The target is the glycine cleavage system H protein.

Target sequence: MEVKDLLFTKTHEWIKVEGNIGIVGITDYAQQQLGEVVFIELPQVDKEVEQFSQVGTIESTKAASDLYTPVSGKILEVNKNLEDQPNLVNESCFQEGWIFKIGLKDSKELDNLLDYSQYQELIKEEEH

Starting minibinder: PPPRPFRYRWEDLDEDGLERRIERIADHFRRRNGGRGFSEHEREVLEELFERYRLRHLERRILR

Predicted structure:
């Protein structure tokens, strides 16, 4: 998976679009800021969700954060491995640490997301 | 800076908040294990939280 080909949210989710399906996780920056993830309230399969709405929760040893969907659509699948090994989000955030798959309702919503360069600029500004 | 929006940070919680958080984590671990206690890793996580946030007084109740 090439990180530079992903799209990103301002709330630090990434999405890889393959046809009409998006694979979603959190970025390396987000997992570093959270610390060790101890459990995730995974999204509900078959639920219809709207772009940027909350679909889950991530709890770590230092903080809790909401998980937002980058796009509107139907939750197709969740990563069940995260029920037993939520720290995969820390160890392999762009690969084994994927969180859910969503069927895109409207591909034009991707225009509201950040590309790699824009996301890198976002996290630089947050370091101010 | 933390991922936005952070719902909360542990360091900003009062004693009641910290207690509720570690109980929630412990309850989640118990449900994952079908009520059979904690894995070795889960126990290490709880022990770290007891130490980091000065919650040792909860150890007997939580690790029971």

Every structure and effect described here comes from computational prediction, and none has been measured.

The E48->Q variant, modelled in complex with the target, seems to bind about as well as the starting design. E48, on the binder's second helix, has no stable contact, and glutamine only grazes target T61. The charge appears to matter little, and E48 stays.

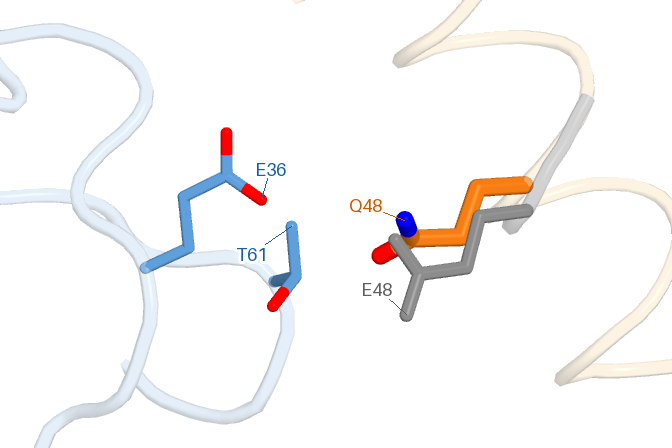
E48->Q near target E36 and T61, with the old side chain gray, the new one orange and target residues blue. Here and below, any dashes link polar atoms that lie close in one sampled model; the description keeps to bonds found in a majority of the models.

For F6->G with H28->R, the model expects binding to fall. F6, in the binder's opening loop, rests against target L34, A63 and S65, while H28, on the first helix, lies against target F39. The variant cannot be placed reliably. Glycine removes a hydrophobic side chain and loosens the backbone, but either change could be responsible.

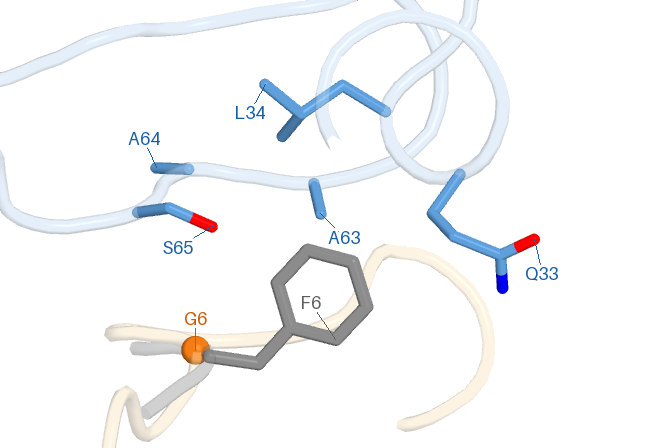
F6->G beside target L34, A63 and S65.

With H28->K and V45->A, the binder is predicted to hold the target more firmly. Lysine keeps the contact with target F39 and adds a salt bridge to target E59. On the second helix, alanine settles against target V38, which valine only brushed. Binder F29 and R32 move onto F39, while binder R24 and I25 lose contacts. The salt bridge and closer fit may both help, and the pair is carried forward.

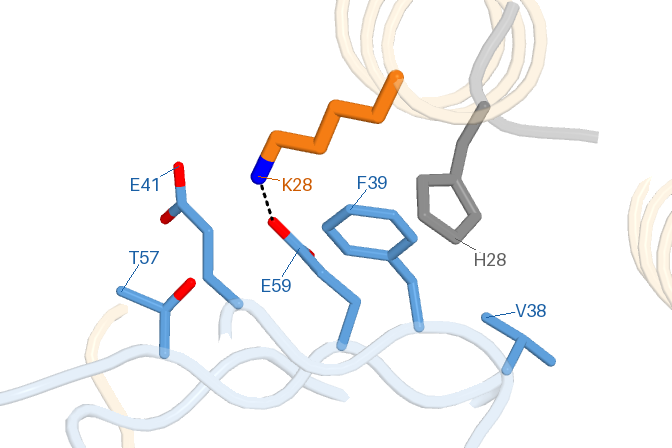
H28->K among target F39, T57 and E59.

Y8->F likely favors complex formation, according to the model. This binder strand residue keeps its packing and backbone hydrogen bond with target A64, but loses the hydroxyl's bond to target E59. The contacts do not explain the gain, though the hydroxyl may be unnecessary with binder R21 and K28 already serving E59. F8 is kept.

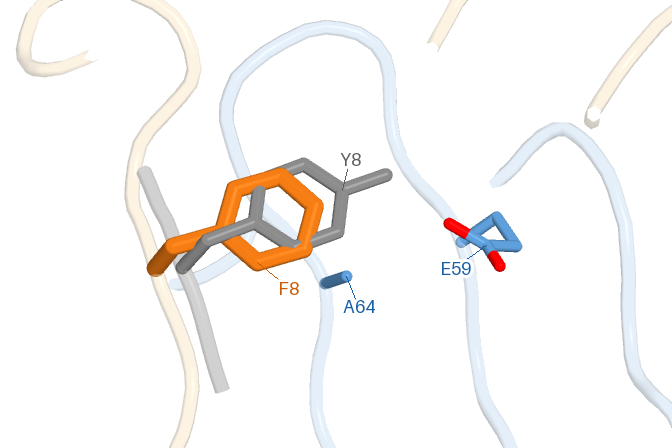
Y8->F beside target E59 and A64.

Next come R21->Q, I25->V and F29->Y, all on the first helix, and the result is a tighter predicted binder than the best design so far. Glutamine replaces a salt bridge to target E59 with a hydrogen bond, and valine draws back from that glutamate. Tyrosine stays on target F39 and trades packing against target V38 for a hydrogen bond to its backbone. Their effects cannot be separated here, and all three are carried forward.

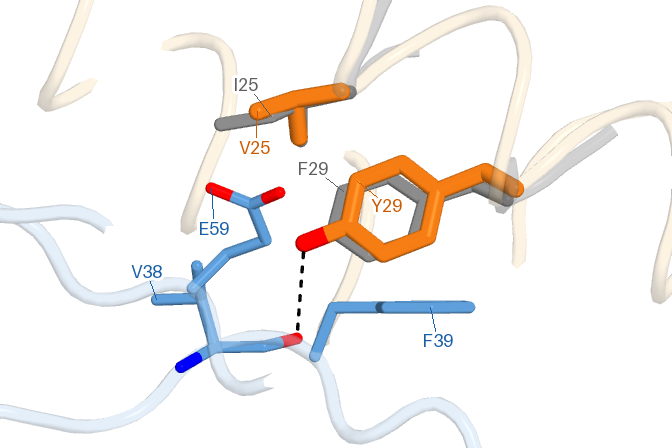
F29->Y and I25->V near target V38, F39 and E59.

Our model suggests that P2->A, F6->Y and Y53->N together greatly hinder recognition of the target. In the opening loop, alanine still meets target E126 and adds L122, while tyrosine keeps target A63 but loses Q33. On the second helix, asparagine loses the hydrogen bond from Y53 to the target's T61 backbone, perhaps because it is too short. Binder Q21 also lets go of target E59. The blame may be shared.

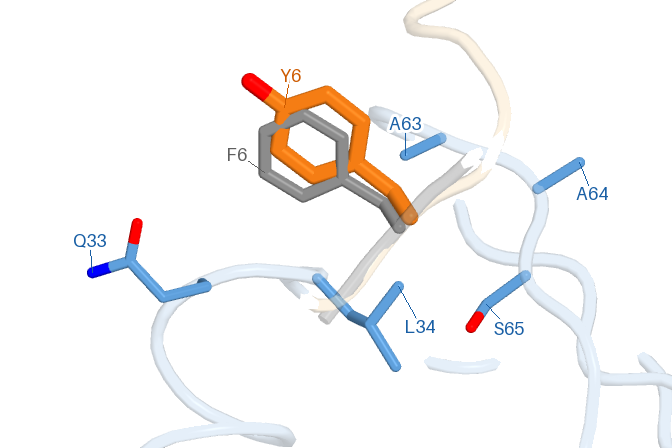
F6->Y beside target Q33, L34 and A63.

The variant with R9->M and V25->A is, as modelled, a much weaker binder, and has no reliable placement on the target. R9, on the strand, only skims target K62 and A63, and V25 is similarly marginal at target E59. Such light contacts do not explain the loss. It may reflect lost positive charge against an acidic target, or poorer packing within the binder.

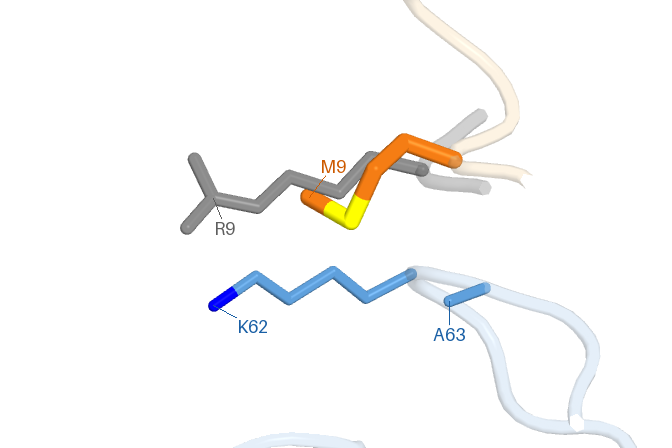
R9->M near target K62 and A63.

For the strand changes R7->Y and R9->S, the model expects binding to fall sharply. R7 forms a backbone hydrogen bond with target A64 and a salt bridge with target D66, whereas tyrosine merely leans on D66. Serine, like R9, hardly reaches the target. Binder W10 and Q21 lose hydrogen bonds too, suggesting that the disturbance spreads beyond the strand.

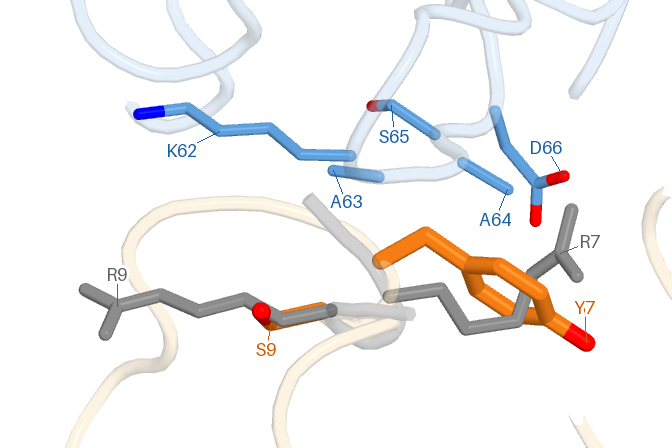
R7->Y and R9->S along target K62 to D66.

With Y29->F, the binder is expected to grip the target more firmly. Restoring phenylalanine gives up the hydrogen bond to the target's V38 backbone and recovers packing on both V38 and F39. Binder R7 also settles against target A64. This hydrophobic patch seems to prefer a plain ring, and the earlier gain evidently came from Q21, V25 or both. F29 is kept.

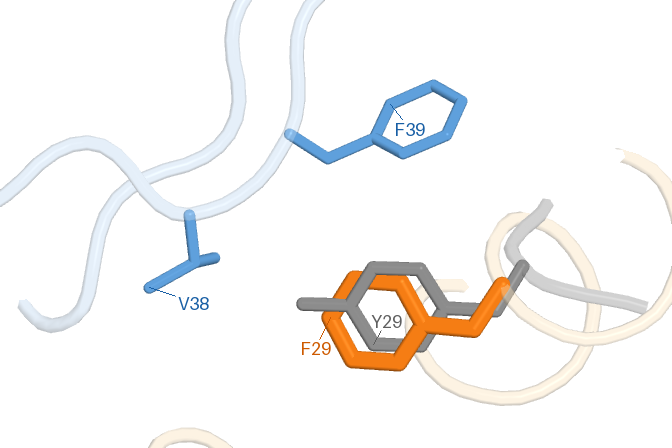
Y29->F against target V38 and F39.

P2->R with K28->Y likely disfavors complex formation strongly, and the model finds no convincing arrangement. In the best design so far, binder P2 lies against target L122 and E126. K28 packs against target F39 and E59, hydrogen-bonds to T57 and forms a salt bridge with E59. Tyrosine cannot supply that charge, although losing the rigid proline may also contribute.

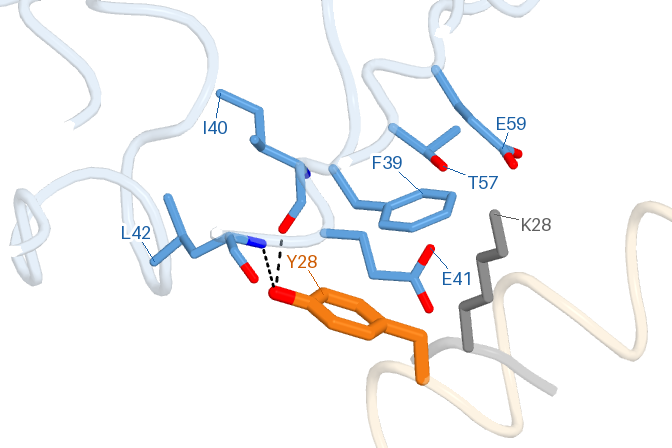
K28->Y among target F39, E41, T57 and E59.

The change P1->S gives a binder predicted to be about as tight as the best design so far. Neither residue makes a lasting contact from the tip of the chain, which probably explains the indifference. P1 stays.

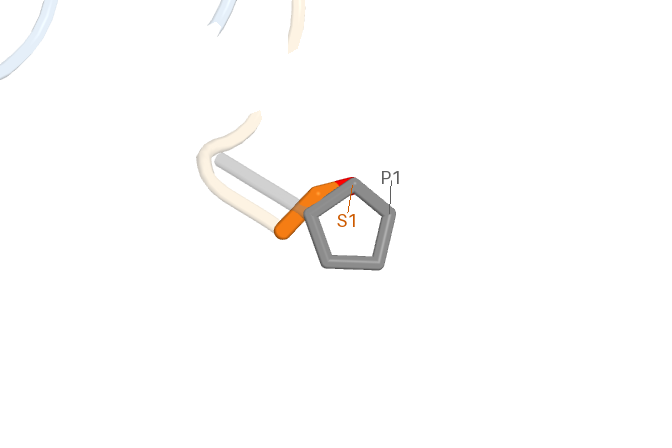
P1->S, with no target residue near enough to be drawn.

Our model suggests that R7->F with W10->L hinders recognition. Phenylalanine moves to target L34 and A63, abandoning the bonds to A64 and D66. Binder F6 now pairs with the D66 backbone, and the opening prolines lose contacts, as if the strand has slipped. In the loop after the strand, leucine preserves the contacts with target K62 and A63, but lacks the ring NH to hydrogen-bond to the target's S60 backbone.

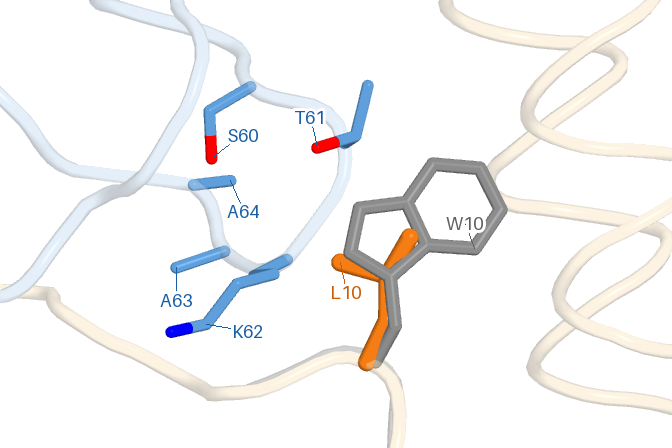
W10->L beside target S60, K62 and A63.

Modelled with the target, the variant carrying P5->E and K28->F appears to be a far weaker binder. P5, in the opening loop, nestles among target H12, Y29, A30 and Q33 and makes a backbone hydrogen bond to S65, whereas glutamate touches only T11. Phenylalanine lies on target F39 and E41 but loses lysine's bonds to T57 and E59. Either loss could be costly.

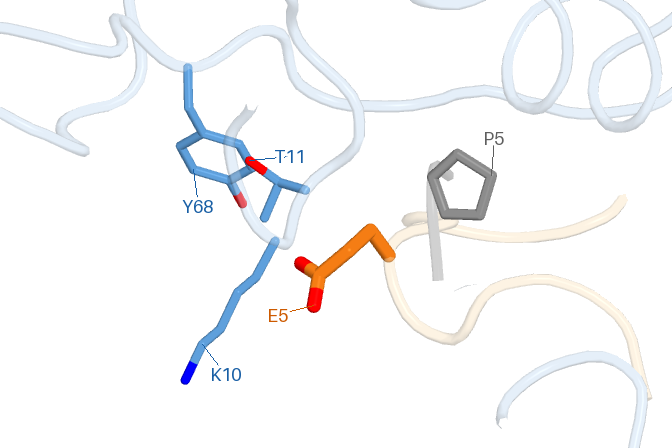
P5->E near target K10 and T11, with the old binder superimposed on the new pose.

For W10->L with Q21->F, the model expects binding to drop. Leucine again loses the bond to the target's S60 backbone, and phenylalanine rests against target E59 where glutamine hydrogen-bonded to it. Binder K28 and F29 also lose some contacts. Both changes remove hydrogen-bond donors, a plausible cost, but their shares are unknown.

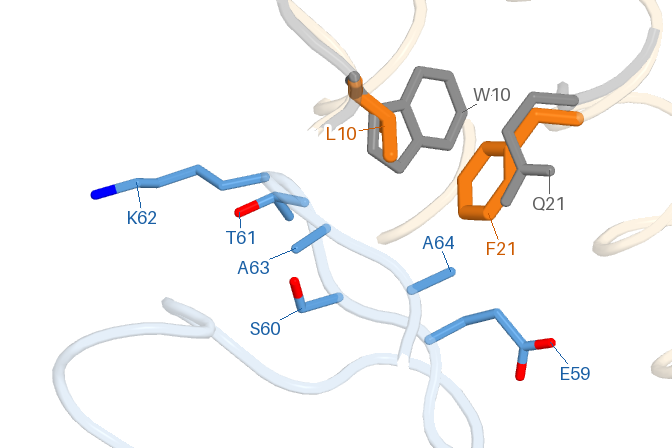
W10->L and Q21->F along target E59 to A64.

With R7->F alone, the binder is predicted to hold the target less firmly. The ring turns to target L34, A63 and S65, the bonds to A64 and D66 disappear, and the opening prolines again lose contacts. This change is therefore enough to do harm without W10->L. Arginine's salt bridge probably helps keep the strand in register.

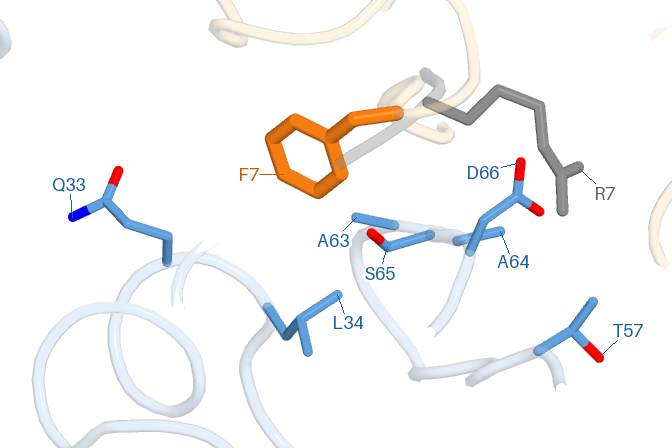
R7->F among target L34, A63, A64, S65 and D66.

K28->S is computed to disfavor complex formation strongly. Serine still touches target F39 but loses T57 and E59, and binder P2, P3 and V25 lose contacts as well. This single change supports the idea that lysine's reach and charge anchor the first helix.

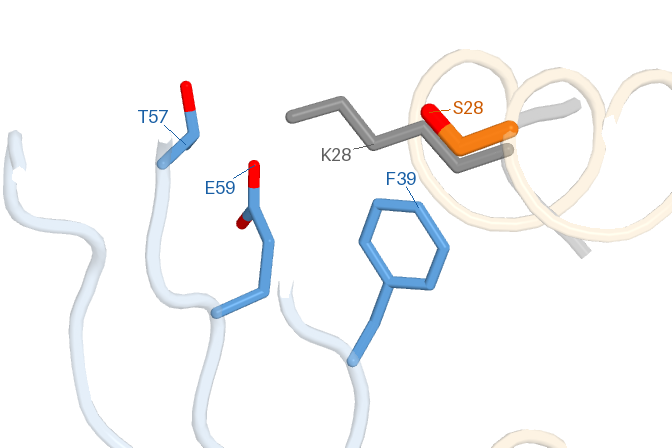
K28->S near target F39, T57 and E59.

Combining F6->I and R9->W gives a much looser predicted binder than the best design so far. Isoleucine keeps target A63 and adds L34, while tryptophan packs against target Q33, K62 and A63, where arginine had little contact. Binder P5 gains contacts, but P2 and P3 lose their hold on target E126 and K10. The added bulk may displace the loop, or the lost charge may matter.

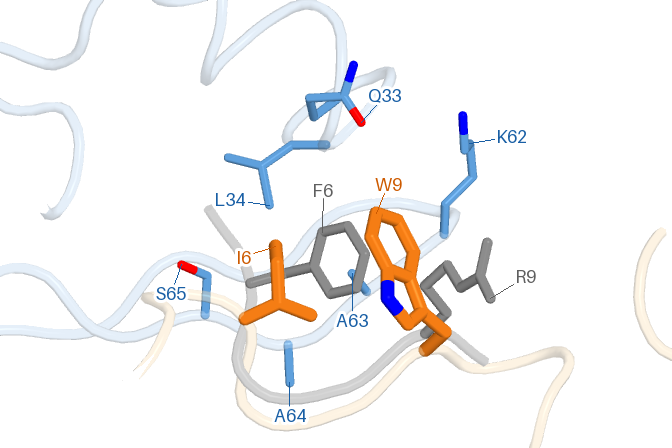
F6->I and R9->W near target Q33, L34, K62 and A63.

The best design overall carries Y8->F, R21->Q, I25->V, H28->K and V45->A. It is predicted to bind far better than the start, with a confidently modelled interface.

Final sequence: PPPRPFRFRWEDLDEDGLERQIERVADKFRRRNGGRGFSEHEREALEELFERYRLRHLERRILR

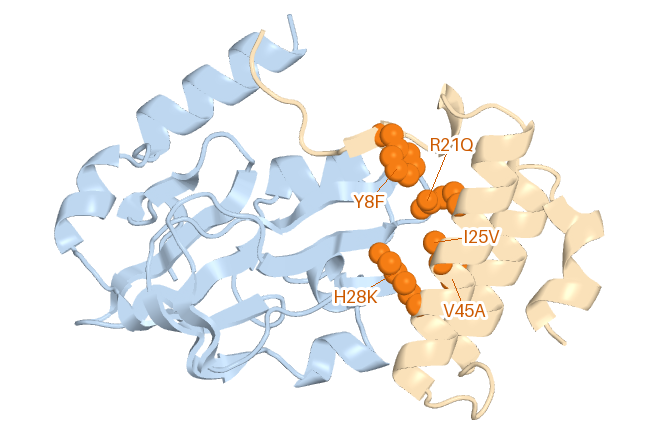
The final complex, with the target pale blue, the binder pale orange and side chains that differ from the start as orange spheres.

The predictions favor a binder that pairs a short strand with the target's backbone at A64 and sets a helix across its V38, F39 and E59. Single changes give the clearest guidance: arginine at binder position 7 for target D66, lysine at 28 for target T57 and E59, and phenylalanine rather than tyrosine at 8 and 29.

Support for the rest comes from combined changes. The binder seems to benefit from P2, P5 and F6 seating the opening loop, W10 and Y53 donating hydrogen bonds to the target's backbone at S60 and T61, Q21 and a modest V25 near target E59, and a small A45 against target V38. Binder positions 1 and 48 tolerate the changes tried. Avoid trading charged anchors or hydrogen-bond donors at 7, 10, 21 and 28 for hydrophobic bulk, and be wary of replacing R9, since every variant lacking it is predicted to bind much worse despite its slight contact with the target.